# Fitting a minibinder to a WXG100 protein from Janibacter

A tryptophan on one of the target's helices offered a binder a broad aromatic surface, with charged and aliphatic side chains nearby. The target was a WXG100 family type VII secretion target from Janibacter, and its partner was a helical minibinder of 70 residues.

Target sequence: MAWLGMNLETVSGEIPKWSSLSEEVGSIINNTNTQVQAANEAWNGTDSDQFVGDWNDKYRPALEQIKQMIDQLVDQLTQDVNQQRETSGA

Starting binder: DLIKLLKENKSLFKKFVKKNPKFSKALEEADEEVFKELEKELEKINPEAAKKVKKILKEFKELKKIVKEL

Every structure and effect on binding described here was an estimate from computational prediction, and none was measured.

At the start, binder L2 and I3 rested against that tryptophan, target W18. Binder F16, F23 and F35 lay along the target stretch from A62 to Q76, while binder L38 met target F51, W55, Y59 and L63. Each mutant was made from, and compared with, the best design so far, called the incumbent. Replacements always refer to the binder.

## A49L and E59Y

The mutant carrying A49L and E59Y ranked lower than the starting design. Binder A49 had only grazed target I28, whereas leucine lay against I28 and N31. At binder position 59, tyrosine exchanged a faint contact with target W18 for one with L21. The added contacts did not explain the decline.

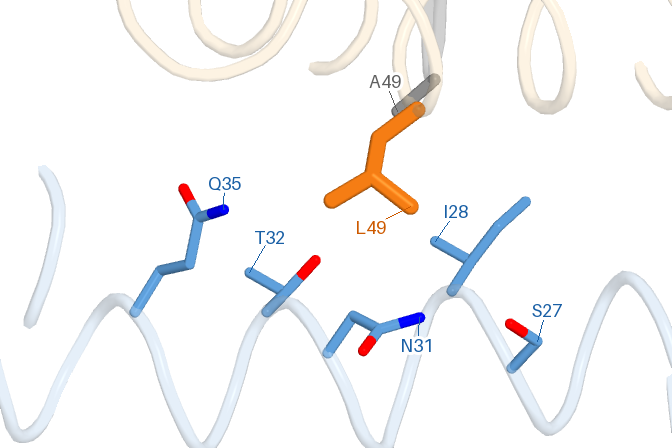
A49L is shown near target I28 and N31, with the old side chain gray, the new one orange and target residues blue. These views use one predicted model apiece and draw its polar contacts as dashes; the text counts only contacts that most of the models share.

## A26E and I45S

With A26E and I45S, the design scored below the incumbent, and no reliable pose emerged. Binder A26 had sat against target Q65 and M69, and I45 against target W43 and F51. A small, polar serine may have covered those rings poorly, but the new charge could also have contributed.

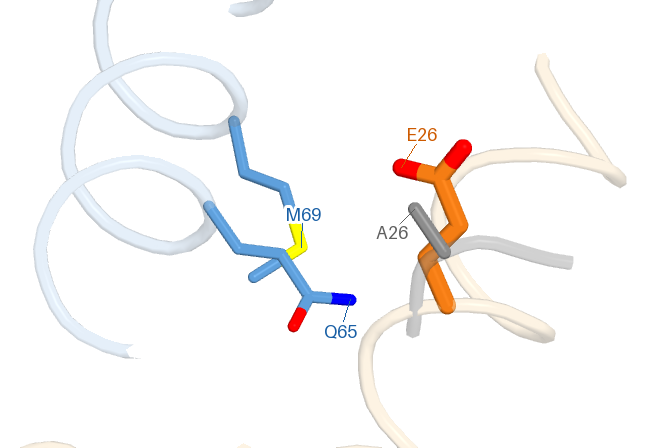
A26E is shown with target Q65 and M69.

## L27G and L42V

L27G with L42V also ranked lower, leaving the binder's placement uncertain. Binder L27 had contacted target M69, while L42 had merely brushed target I28, T32 and F51. Both replacements removed nonpolar bulk, and glycine tends to destabilize helices, so either the interface or the fold may have suffered.

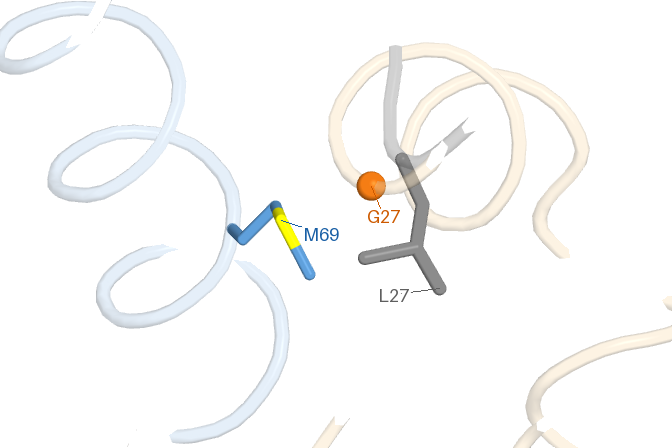
L27G is shown with target M69.

## L2M and K15R

L2M and K15R together scored above the starting design and became the incumbent. Leucine at binder position 2 had touched target W18. The longer, more flexible methionine also reached target E14 and L77, and its backbone hydrogen-bonded to E14. Binder K15 had lacked a steady partner, and arginine only skimmed target M1 and A2. Methionine seemed the likelier contributor, though it was not tested alone.

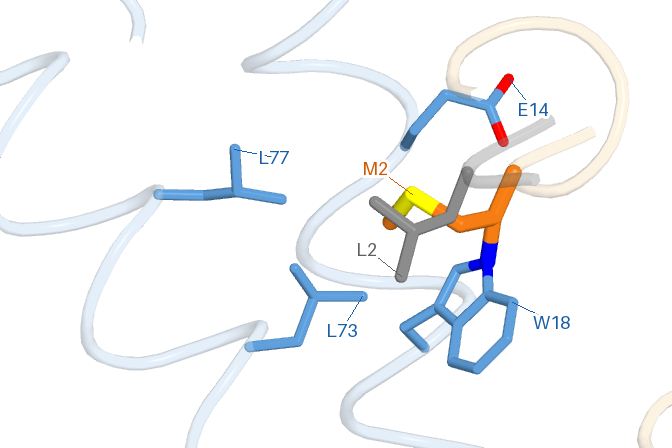
L2M is shown among target E14, W18, L73 and L77.

## D1N, M2I and F16Q

The combination of D1N, M2I and F16Q ranked far lower, without a dependable pose. In the incumbent, the backbones of binder D1 and M2 had bonded to target E14, and binder F16 had spanned target W3, Q72, L73 and Q76. Polar glutamine was plausibly a poor substitute for so well surrounded a ring.

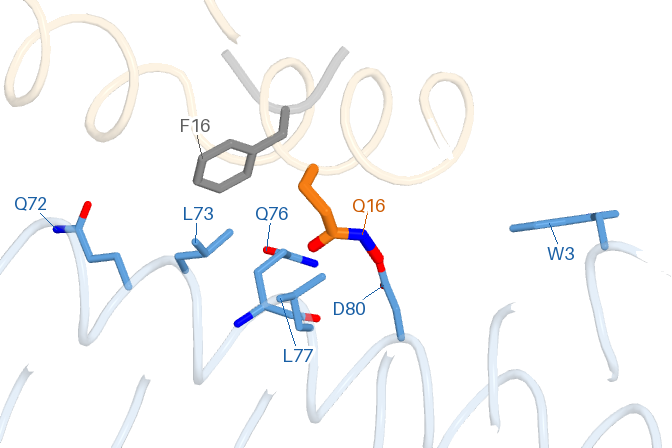
F16Q is shown with target W3, Q72, L73 and Q76.

## M2I, E41D and L42F

M2I, E41D and L42F left the ranking about level, and the incumbent stayed. Binder I2 kept the backbone bond to target E14 and touched K17 and W18, but not L77. Its tolerance here suggested that M2I alone had not caused the preceding collapse.

Binder F42 engaged target I28, T32 and F51 more fully than leucine had. Binder D41 stayed against target F51 and bonded to Y59, but approached the like charge of target D54, while binder E37 lost its own bond to Y59. Gains and losses may have cancelled.

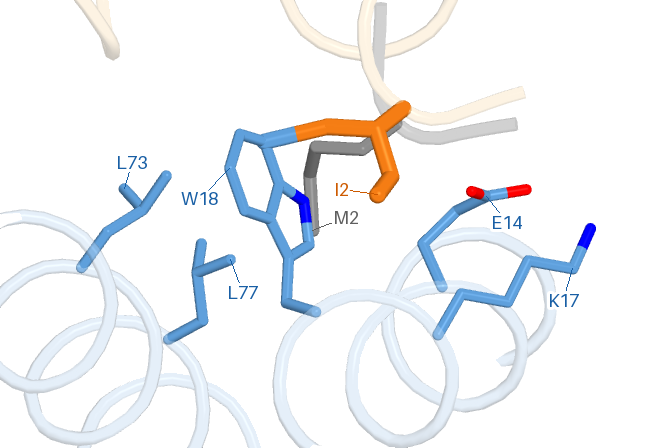
M2I is shown with target E14, K17, W18 and L77.

## L6F and F60L

A mutant with L6F and F60L scored about the same as the incumbent and was set aside. Phenylalanine at binder position 6 retained target W3 and added L73. Leucine at position 60 only grazed target I66, where phenylalanine had contacted both I66 and M69.

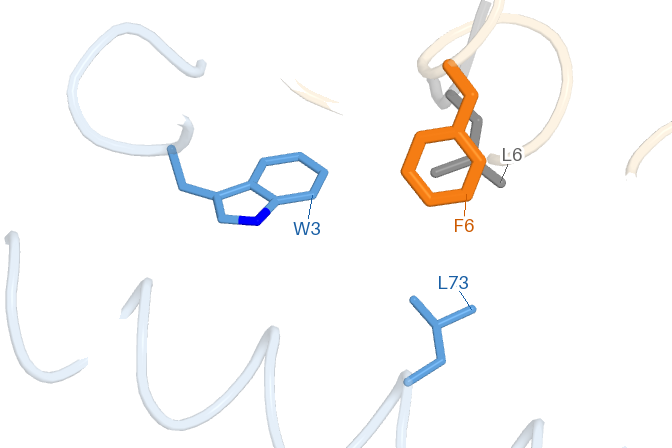
L6F is shown with target W3 and L73.

## L12D and A49D

L12D with A49D ranked higher, and both were carried forward. Binder D12 preserved leucine's contact with target W3 and added a hydrogen bond to the backbone of target L4. Binder D49 settled against target I28 and bonded to N31, which neither alanine nor leucine had done. Carboxylates are good acceptors for amide hydrogens, so either new bond could have helped.

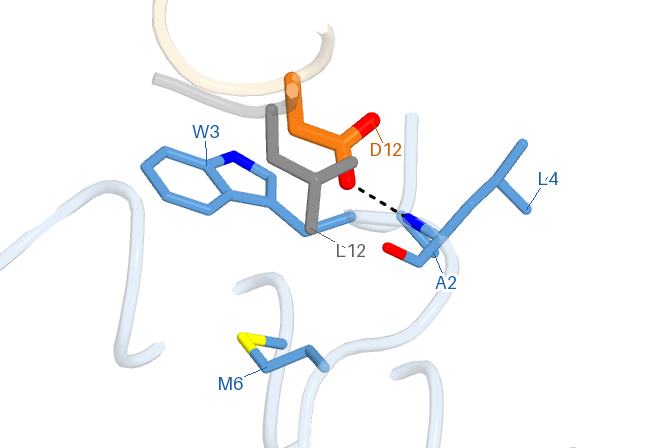
L12D is shown beside target A2, W3, L4 and M6.

## M2V and F23V

The M2V and F23V mutant scored below the new incumbent. Binder V2 held target E14 and W18 but fell short of L77. Binder V23 touched target M69 and Q72, though the position's backbone bond to Q72 disappeared, as did binder L27's contact with M69. Since isoleucine had missed L77 without evident cost, suspicion fell more on position 23.

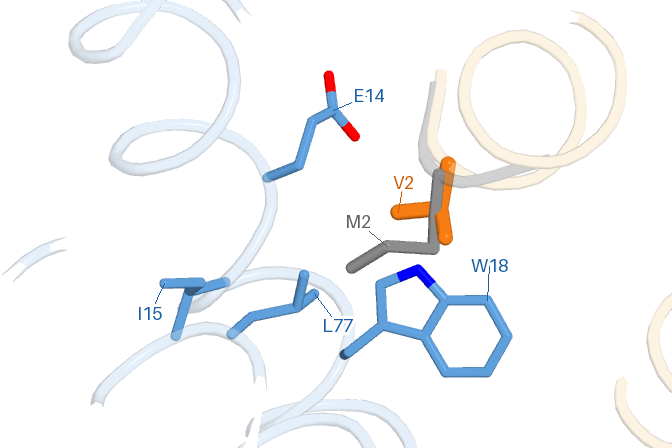
M2V is shown with target E14, W18 and L77.

## L5I and N46D

L5I and N46D made no clear difference to the ranking and were not retained. Binder I5 extended leucine's contact with target V11 to T10 and E14. Binder D46 hydrogen-bonded to target N31, which asparagine had scarcely reached. That amide already had a partner in binder D49, perhaps limiting the value of another.

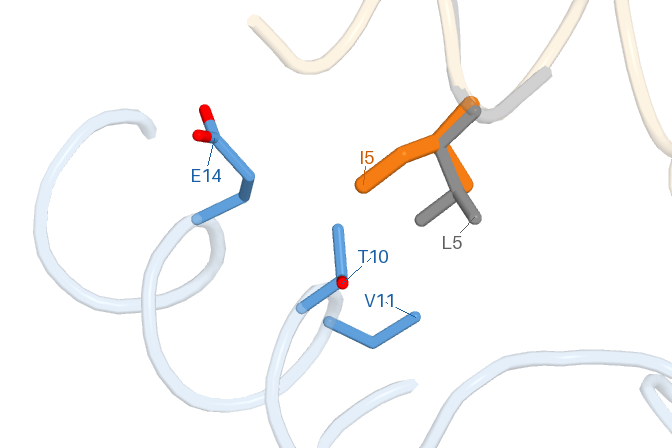
L5I is shown with target T10, V11 and E14.

## E29I and F60Y

With E29I and F60Y, the design scored roughly alongside the incumbent, which remained in place. Binder I29 still lay against target Q65 but could not supply glutamate's hydrogen bond. Binder Y60 kept target I66 and lost M69. Neither lost interaction appeared essential.

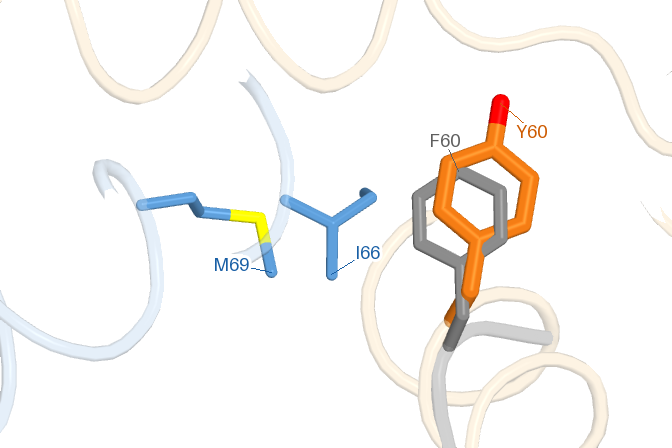
F60Y is shown with target I66 and M69.

## I3F, L5I and F60I

The mutant combining I3F, L5I and F60I ranked higher and took over as incumbent. Binder F3 presented an aromatic ring to target W18 in place of an aliphatic chain. Binder I5 reached target T10, E14 and L77 as well as V11, while I60 kept target I66 but not M69. Binder M2 also gained target K17 and a backbone bond to W18. Because L5I had appeared earlier without benefit, the gain may have depended on the other replacements or on the combination.

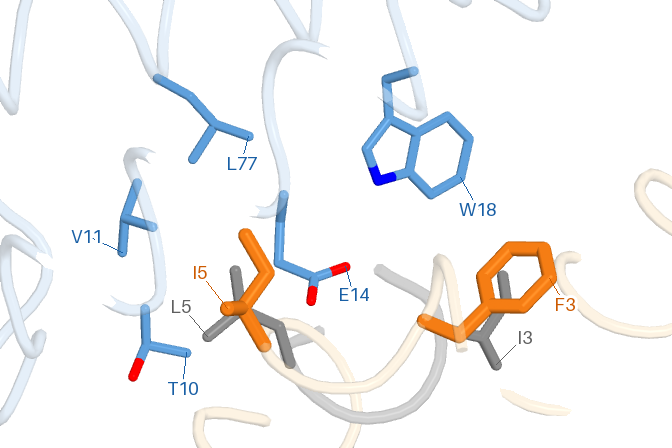
L5I and I3F are shown with target T10, V11, E14, W18 and L77.

## L27Y and K52Y

L27Y and K52Y dropped the design below the incumbent. Binder Y27 touched target M69 as leucine had, while position 52 shifted from target I28 to E24. Binder M2 lost its newly acquired interactions, and binder N20 lost a hydrogen bond to target Q72. The bulky rings may have disturbed the binder's overall seating.

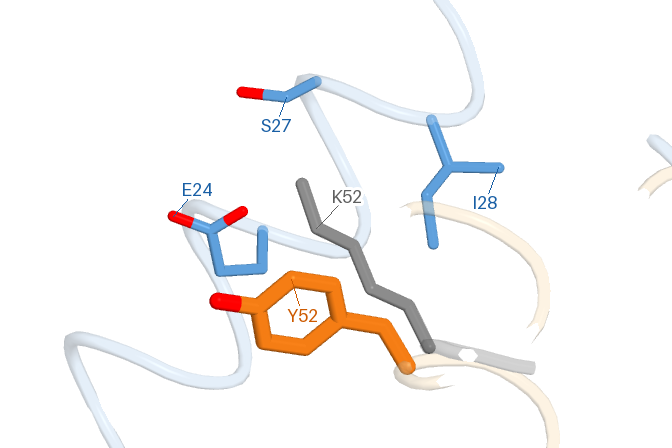
K52Y is shown with target E24, S27 and I28.

## D12Q and E29N

The ranking hardly moved with D12Q and E29N, and neither was adopted. Binder Q12 stayed against target W3 without bonding to L4, and binder N29 made only slight contact with target Q65 in place of a hydrogen bond. Both bonds seemed dispensable, which hinted that A49D had mattered more than L12D.

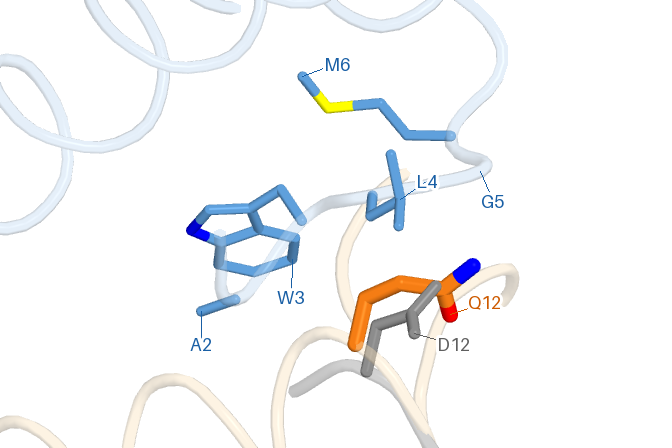
D12Q is shown beside target W3, L4 and M6.

## F3L and K55R

F3L with K55R scored about even with the incumbent and did not displace it. Leucine at binder position 3 still met target W18, and arginine preserved lysine's salt bridge to target E24. An aromatic partner for W18 was apparently optional.

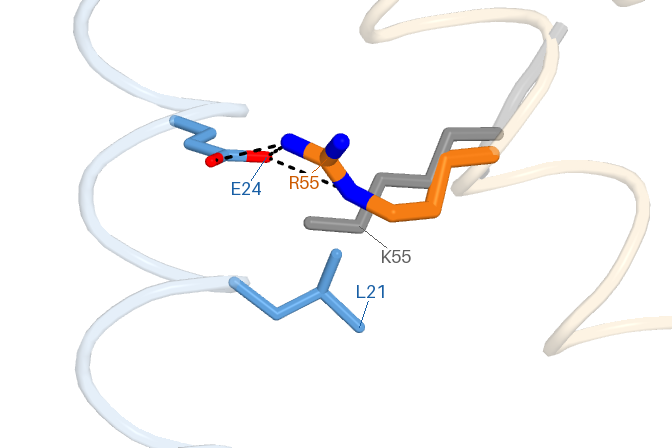
K55R is shown with target L21 and E24.

## E29K and L38S

The E29K and L38S mutant ranked lower. Binder K29 touched target Q65 without glutamate's hydrogen bond. Binder L38 had nestled among target W55, Y59 and L63, whereas serine retained only Y59. Position 29 had already tolerated two replacements, so the vacated hydrophobic patch was the likelier cause, although lysine's positive charge could not be excluded.

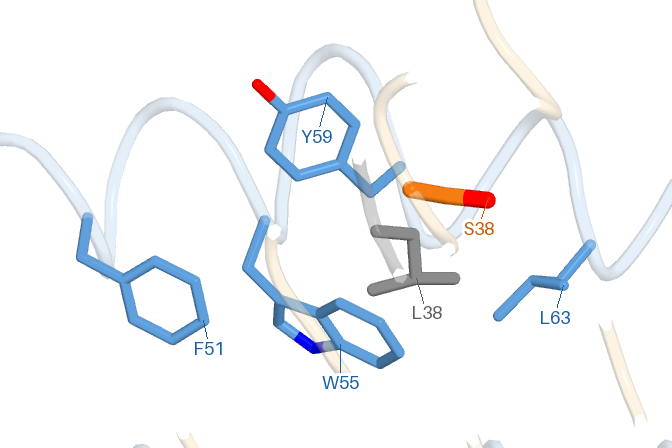
L38S is shown among target F51, W55, Y59 and L63.

## A26R and E59V

A26R and E59V lifted the design above the incumbent, and both were kept. Binder R26 retained alanine's contacts with target Q65 and M69 and hydrogen-bonded to Q65 and Q68, while binder E29 gave up its bond to Q65. Binder V59 touched target W18 in addition to L21, and binder L63 also reached W18. A long hydrogen-bond donor plausibly suited the glutamines, and a compact nonpolar group the tryptophan, but their contributions were not separated.

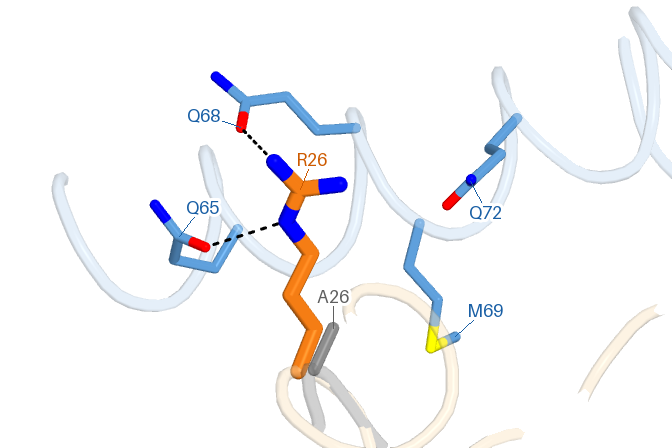
A26R is shown with target Q65, Q68, M69 and Q72.

## The resulting design

This last mutant was the best overall and ranked far higher than the start, with a confidently predicted interface. It carried L2M, I3F, L5I, L12D, K15R, A26R, A49D, E59V and F60I.

Final binder: DMFKILKENKSDFKRFVKKNPKFSKRLEEADEEVFKELEKELEKINPEDAKKVKKILKVIKELKKIVKEL

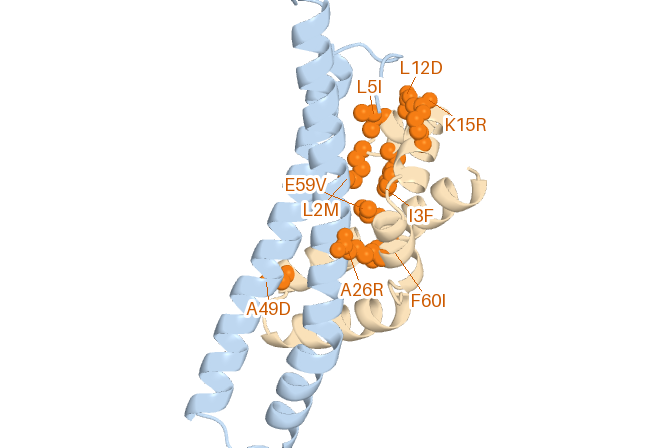
The final complex is shown with the target pale blue, the binder pale orange and side chains that differ from the start as orange spheres.

## What the target wanted from a binder

The predictions favored nonpolar cover for target W18, supplied by binder M2, F3, L6, V59 and L63, with isoleucine tolerated at position 2 and leucine at position 3. They also favored keeping binder F16 against target L73, F23 and L27 against target M69, L38 beside target W55 and Y59, and I45 against target F51. Binder F35 met target A62, L63 and I66 but was never varied.

Among polar partners, the modelled interface favored arginine at binder position 26 for target Q65 and Q68, and aspartate at 49 for target N31. Either lysine or arginine at 55 paired with target E24. Binder positions 12, 29 and 60 appeared more permissive.

The main thing to avoid was a smaller or polar side chain at binder positions 16, 23, 27, 38 or 45. Added bulk was no assurance either, since mutants with tyrosine at 27 and 52, or at 59, ranked lower. Because replacements always came in groups, these predicted preferences were firmer for combinations than for any single residue.